Mutations in a minibinder designed against a Flavobacterium DUF1311 protein

The target is a DUF1311 domain-containing protein from Flavobacterium, and the sequence used may be a single domain of it. The site is a helical surface that mixes charged, polar and hydrophobic side chains.

Target sequence: MKYILLLAFSLFSFISYSQDNTTSNYSIDVELKECIKLSEGIDAEIVKCELNAAEAWDGELNKYYKQLMGVLNPEQQKALKESQRQWIIYKDMEGSFLSQFYGKQKGSMWRVVSANRVKEIIKTRALELKEYYEIQQSF

Starting design: MSEAEKLMEKAEELLAEMKASGDPYARLKARKFDSFAEQYLEAEEAGDTSKMEIKLLDMEAMYEVMEIIKNN

The 72-residue binder meets this site with its second and third helices. All structures and binding outcomes here are computed predictions, not measurements. Mutations are always in the binder, and each variant is built on and compared with the reference, the best design up to that point.

In the Tyr25Lys/Leu57Asn variant, predicted recognition of the target is poorer than in the starting design. In the reference, Tyr25 on helix 2 hydrogen-bonds to target Ser99 and rests against Gln100, while Leu57 on helix 3 lies among target Lys81, Gln84, Arg85 and Ile88. The variant has no reliable pose. Polar asparagine may suit that packing poorly, but the two mutations cannot be separated.

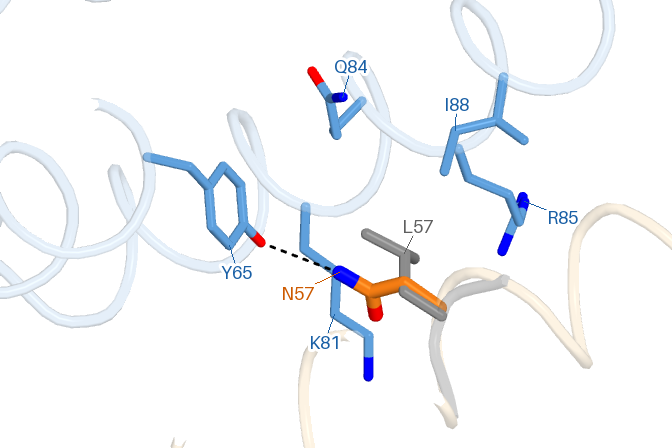
Leu57Asn near target Tyr65, Lys81, Gln84, Arg85 and Ile88, with the old side chain gray, the new one orange and target residues blue. In every panel, a dashed line is a polar contact in that particular model; a bond that most other predictions lack is treated as absent in the text.

For Ser50Pro/Leu57Phe, the predicted result is a large loss of binding relative to the reference. Ser50 ordinarily sits against target Lys66, but the variant cannot be placed with confidence. Proline may disturb helix 3, and a phenyl ring may not fit the space leucine occupies.

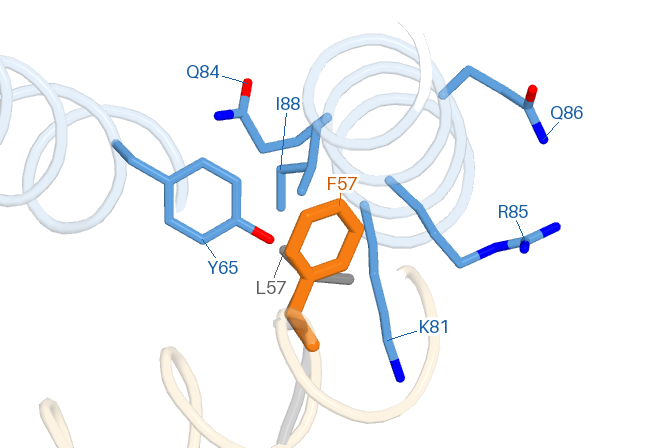
Leu57Phe, laid onto the earlier design's pose, near target Lys81, Gln84, Arg85 and Ile88.

The Leu57Asn/Glu64Asp change is predicted to hurt binding severely. Binder Glu64 forms a salt bridge with target Arg85 and touches Ile89, and aspartate offers the same charge with less reach. Both mutations alter partners of Arg85, which may explain why no dependable pose emerges.

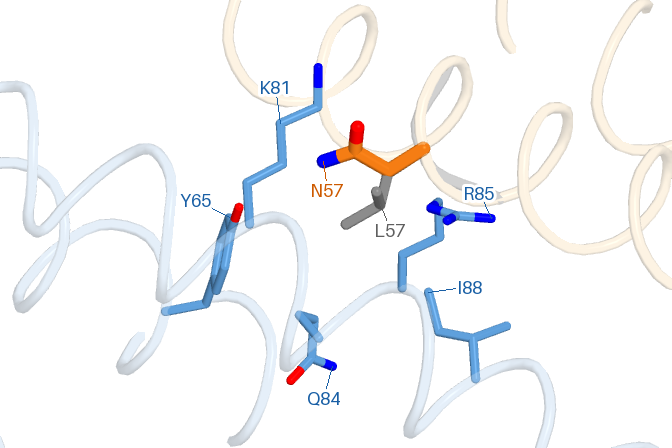
Leu57Asn, laid onto the earlier design's pose, near target Lys81, Gln84, Arg85 and Ile88.

Tyr25Asn leaves the binder's predicted hold on the target tighter, and this variant becomes the reference. The tyrosine's contacts with target Ser99 and Gln100 give way to a glancing one with Ser96. The ring is evidently dispensable, and a small polar residue may sit more easily here, although the contacts alone do not explain the gain.

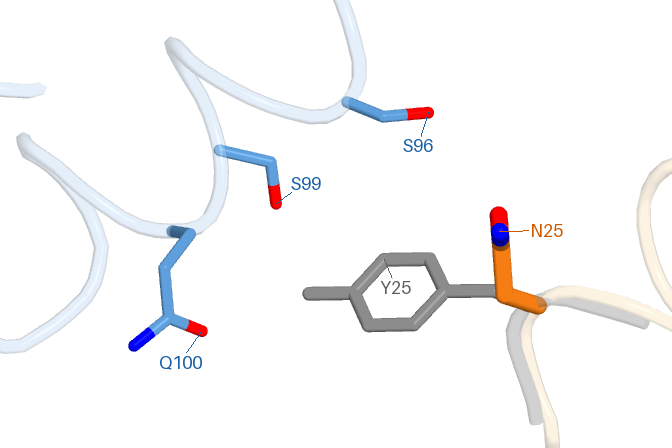
Tyr25Asn near target Ser96, Ser99 and Gln100.

Asp34Glu/Glu60Asp leaves predicted binding about as it was, and is not kept. Position 34 on helix 2 has no steady target contact with either acid. On helix 3, Glu60 pairs with target Lys81, whereas Asp60 pairs with Arg85, so one salt bridge appears to substitute for another.

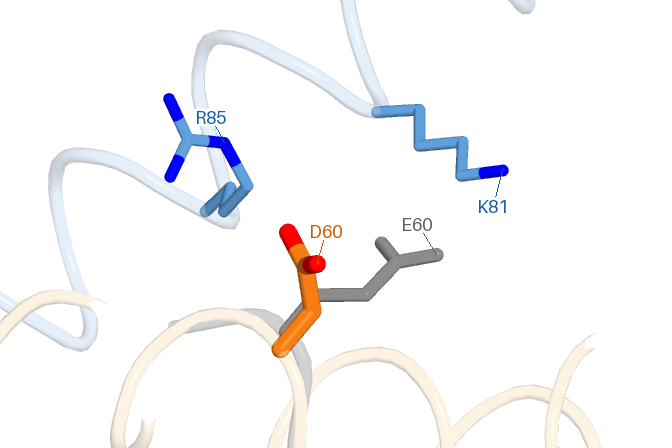
Glu60Asp near target Lys81 and Arg85.

The interface of Lys51Leu/Asn72Gln is predicted to be better than that of the reference, and both mutations are carried forward. Neither position 51 on helix 3 nor position 72 at the chain end touches the target consistently, before or after. The contacts therefore offer no explanation, though leucine might help indirectly by stabilizing the helix.

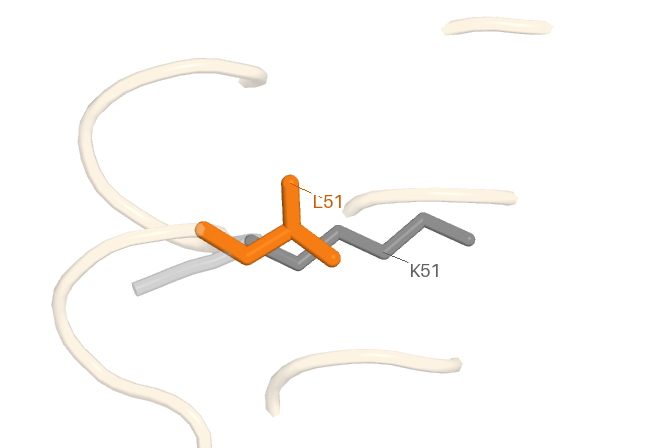
Lys51Leu, with no target residue close enough to be drawn.

In the Glu53Asp/Glu60Asp variant, modelled recognition of the target is better, and the pair joins the reference. Shortening residue 53 on helix 3 removes a faint contact with target Met69. Glu60 by now only grazes target Arg85, whereas Asp60 forms a salt bridge with it. That bridge is a plausible contributor, but Glu60Asp gave no net gain alongside Asp34Glu, so it cannot take sole credit.

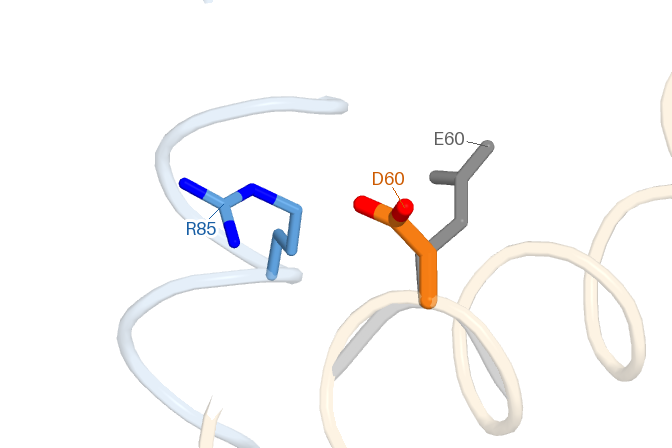
Glu60Asp near target Arg85.

For Leu57Phe alone, the computed result is a large loss of binding. Leucine's packing against target Ile88 and the hydrocarbon stretches of Lys81, Gln84 and Arg85 gives way to an uncertain pose. Because phenylalanine is also hydrophobic, this isolated mutation suggests that size and shape matter at position 57.

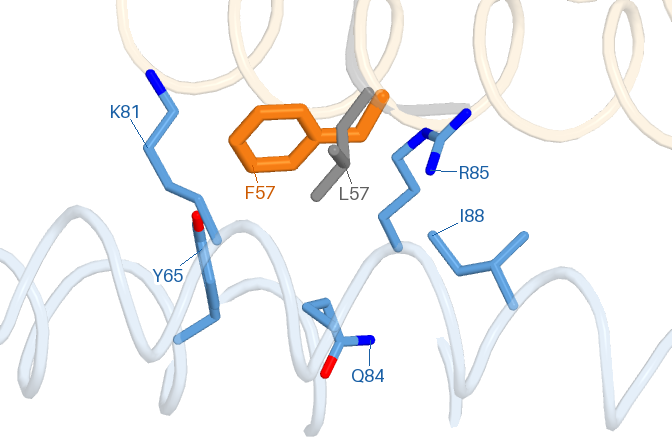
Leu57Phe near target Tyr65, Lys81, Gln84, Arg85 and Ile88.

The Lys32Arg/Ile54Pro change is expected to hurt binding badly. In the reference, Lys32 on helix 2 forms a salt bridge with target Asp92, and Ile54 lies against target Asn62 and Tyr65. No trustworthy pose remains. Arginine preserves the charge, while proline removes a backbone hydrogen-bond donor within helix 3 and is the likelier, though unproven, cause.

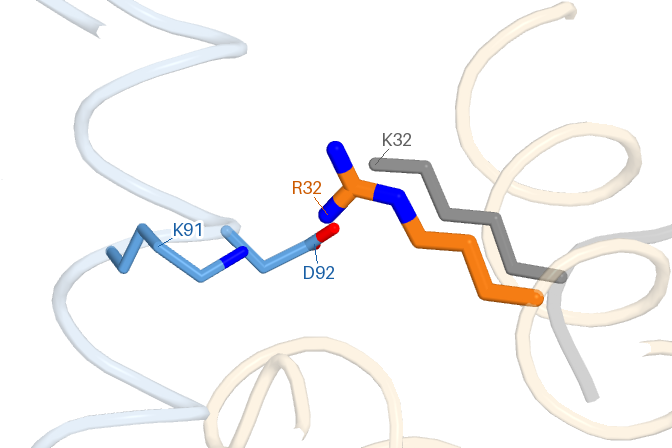
Lys32Arg, laid onto the earlier design's pose, near target Lys91 and Asp92.

Ser50Gln/Asp60Gln leaves the predicted hold on the target much looser. Gln50 still meets target Lys66, but uncharged Gln60 only brushes Arg85, where aspartate made a salt bridge. Elsewhere, binder Ile54 gains contact with Lys66 and Leu57 loses contact with target Lys81. The missing charge pair is a reasonable suspect, although the longer residue at position 50 may also contribute.

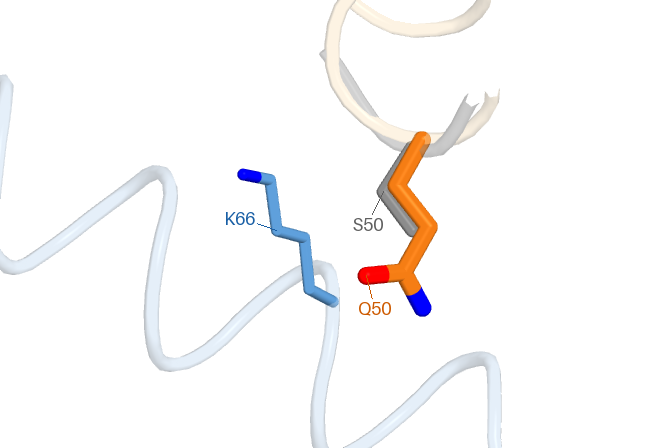
Ser50Gln near target Lys66.

Lys29Gln/Ser50Asp reduces predicted binding. Lys29 on helix 2 lies against target Asp92, forms a salt bridge with it and hydrogen-bonds to Ser96, whereas glutamine makes only slight contact with either. Asp50 stays against target Lys66 without forming a salt bridge. The loss probably reflects the missing lysine interactions, though neither mutation is tested alone.

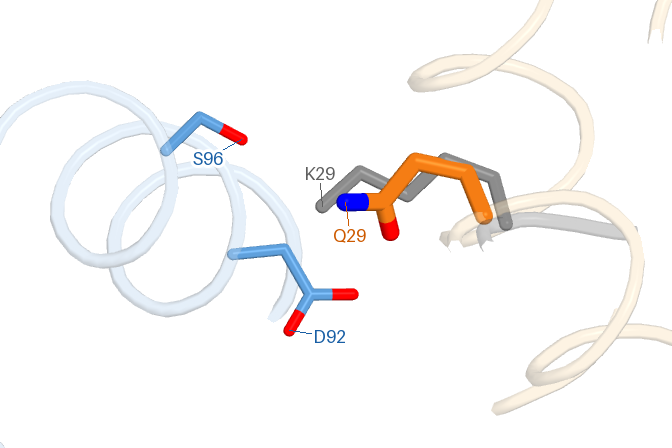
Lys29Gln near target Asp92 and Ser96.

The interface of Lys32Phe/Asp58Phe is predicted to be far worse than that of the reference. Phenylalanine cannot reproduce the salt bridge from Lys32 to target Asp92, and binder Asp58 on helix 3 only skims target Ile88 beforehand. The pose becomes unreliable, perhaps through lost charge pairing, crowding by the two rings, or both.

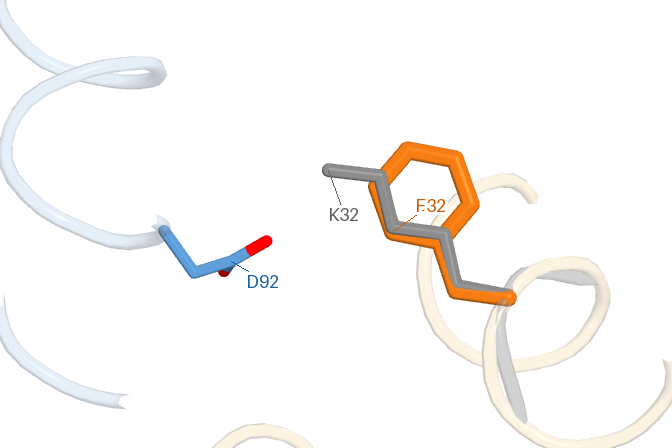
Lys32Phe, laid onto the earlier design's pose, near target Asp92.

In the Lys32Asn/Ile68Val variant, computed recognition of the target is poorer. Short, neutral Asn32 scarcely reaches target Asp92, so the salt bridge disappears. Val68, late in helix 3, keeps isoleucine's contact with target Met93. The contacts point to position 32, although the smaller valine may carry a cost of its own.

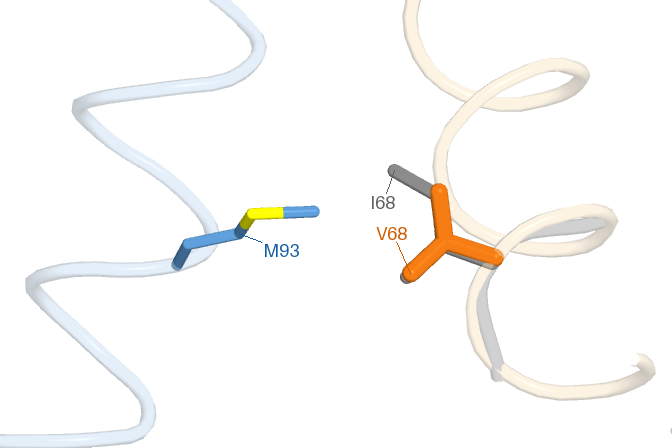
Ile68Val near target Met93.

For Glu64Trp, the predicted result is a large loss of binding. Tryptophan retains glutamate's packing against target Ile89 but loses the salt bridge to Arg85. As a single mutation, it suggests that a bulky hydrophobic surface is no substitute for the acid at this position.

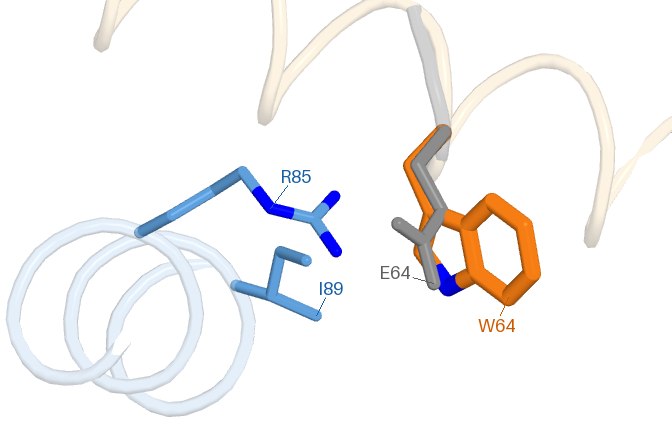
Glu64Trp near target Arg85 and Ile89.

The Leu57Glu/Ile68Val change is predicted to hurt binding greatly. Without a confident pose, neither the contacts of Leu57 nor that of Ile68 with target Met93 can be followed. An acid might seem suited to target Lys81 and Arg85, but leucine packs against these residues and Ile88, and burying a charge there is probably costly. Valine's share is unresolved.

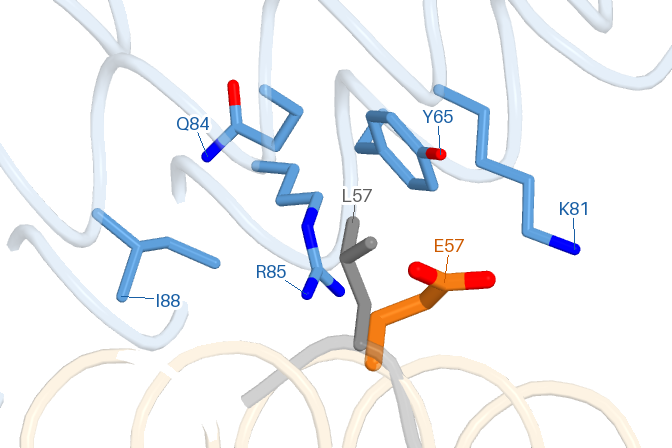
Leu57Glu near target Tyr65, Lys81, Gln84, Arg85 and Ile88.

Glu64Trp/Val65Tyr leaves the modelled hold on the target much looser. Trp64 leans on target Arg85 with no salt bridge, and binder Tyr65 extends valine's contact with target Ile89 to Met93. The pose shifts: binder Asp53 gains a salt bridge to target Lys66, Ile54 meets target Asp58, and Leu57 meets target Tyr65. Meanwhile, binder Asn25 and Lys29 lose their hydrogen bonds to target Ser96, and Ser50 leaves Lys66. The rings may displace the binder, but Glu64Trp alone already causes a large predicted loss, so tyrosine's effect is unclear.

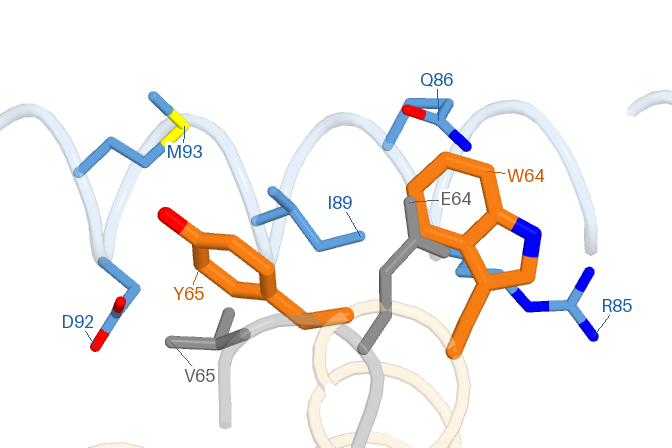
Val65Tyr and Glu64Trp near target Arg85, Ile89, Asp92 and Met93.

Leu57Asn/Met62Ala sharply reduces predicted binding. Asn57 touches target Lys81 and hydrogen-bonds to its backbone, but gives up Gln84, Arg85 and Ile88. Ala62 on helix 3 loses methionine's contact with target Asp92, and binder Ile68 parts from target Met93. One new hydrogen bond apparently cannot repay so much lost packing.

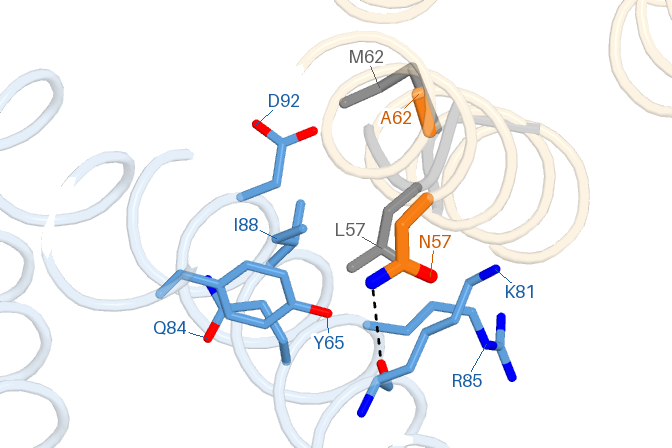
Leu57Asn and Met62Ala near target Lys81, Gln84, Arg85, Ile88 and Asp92.

The interface of Ser50Glu/Ala61Asp is expected to be far worse than that of the reference. Ser50 normally adjoins target Lys66, and Ala61 on helix 3 sits against target Ile88, but the variant's placement is uncertain. A carboxylate pressed against isoleucine is probably unfavorable, though Glu50 may share responsibility.

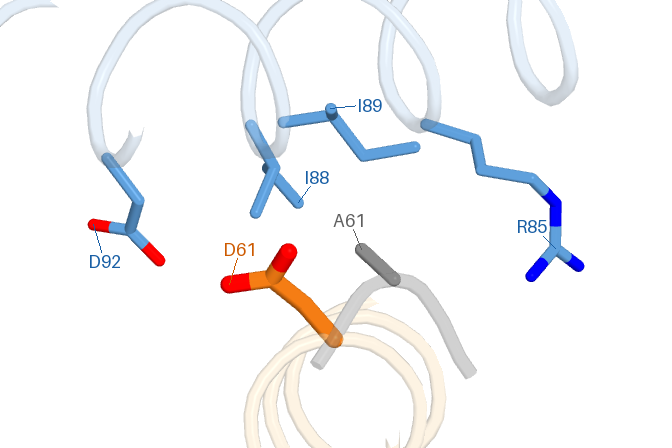
Ala61Asp near target Arg85, Ile88, Ile89 and Asp92.

In the Lys29Val/Leu57Glu variant, predicted recognition of the target is much poorer. Valine can make neither lysine's salt bridge to target Asp92 nor its hydrogen bond to Ser96, and glutamate again puts a charge where leucine packs against target Ile88. No convincing pose is found, plausibly because contacts on both helices are compromised.

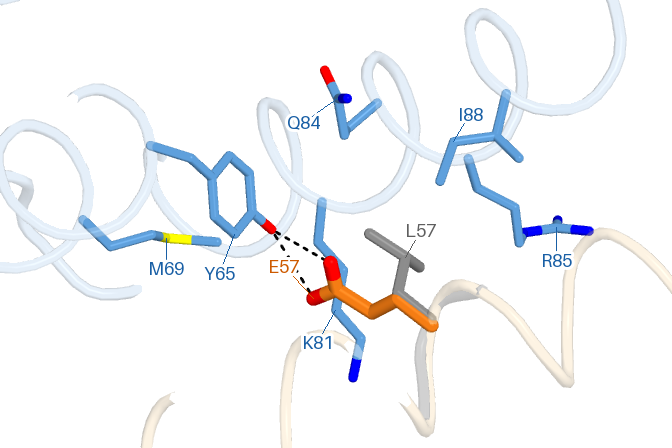
Leu57Glu near target Tyr65, Met69, Lys81, Gln84, Arg85 and Ile88.

The best design overall carries Tyr25Asn, Lys51Leu, Glu53Asp, Glu60Asp and Asn72Gln. It is predicted to bind far better than the starting design, with a confidently modelled interface in which Asn25 hydrogen-bonds to target Ser96.

Final design: MSEAEKLMEKAEELLAEMKASGDPNARLKARKFDSFAEQYLEAEEAGDTSLMDIKLLDMDAMYEVMEIIKNQ

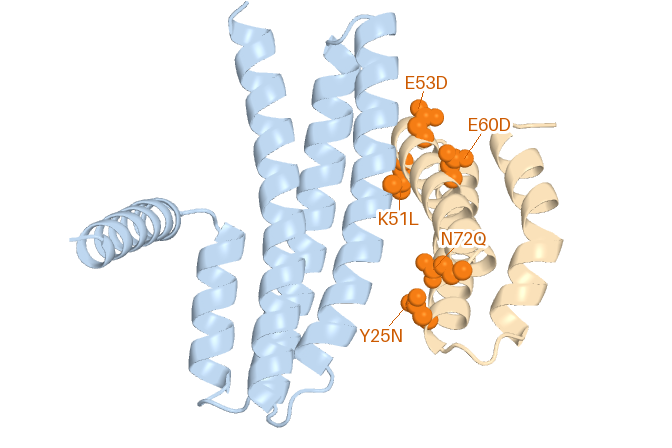
The whole final complex, with the target pale blue, the binder pale orange and side chains that differ from the start as orange spheres.

Against this target, the predictions favor an aliphatic face on binder helix 3, flanked by matched charges. Leucine suits position 57, against target Lys81, Gln84, Arg85 and Ile88, and every variant that replaces it fares worse. Around it, binder Ile54 meets target Asn62 and Tyr65, Ala61 meets Ile88, Met62 meets Asp92, Val65 meets Ile89, and Ile68 meets Met93. Binder Asp60 and Glu64 answer target Arg85, while Lys29 and Lys32 answer target Asp92. Small polar residues are favored at position 25, beside target Ser96, and position 50, beside target Lys66.

The predictions disfavor phenylalanine at position 57 and tryptophan at position 64, each tested alone. With less certainty, since the evidence comes from paired mutations, they also argue against polar or acidic residues at 57, an acid at 61, proline at 50 or 54, and removal of the charges at 29, 32 and 60.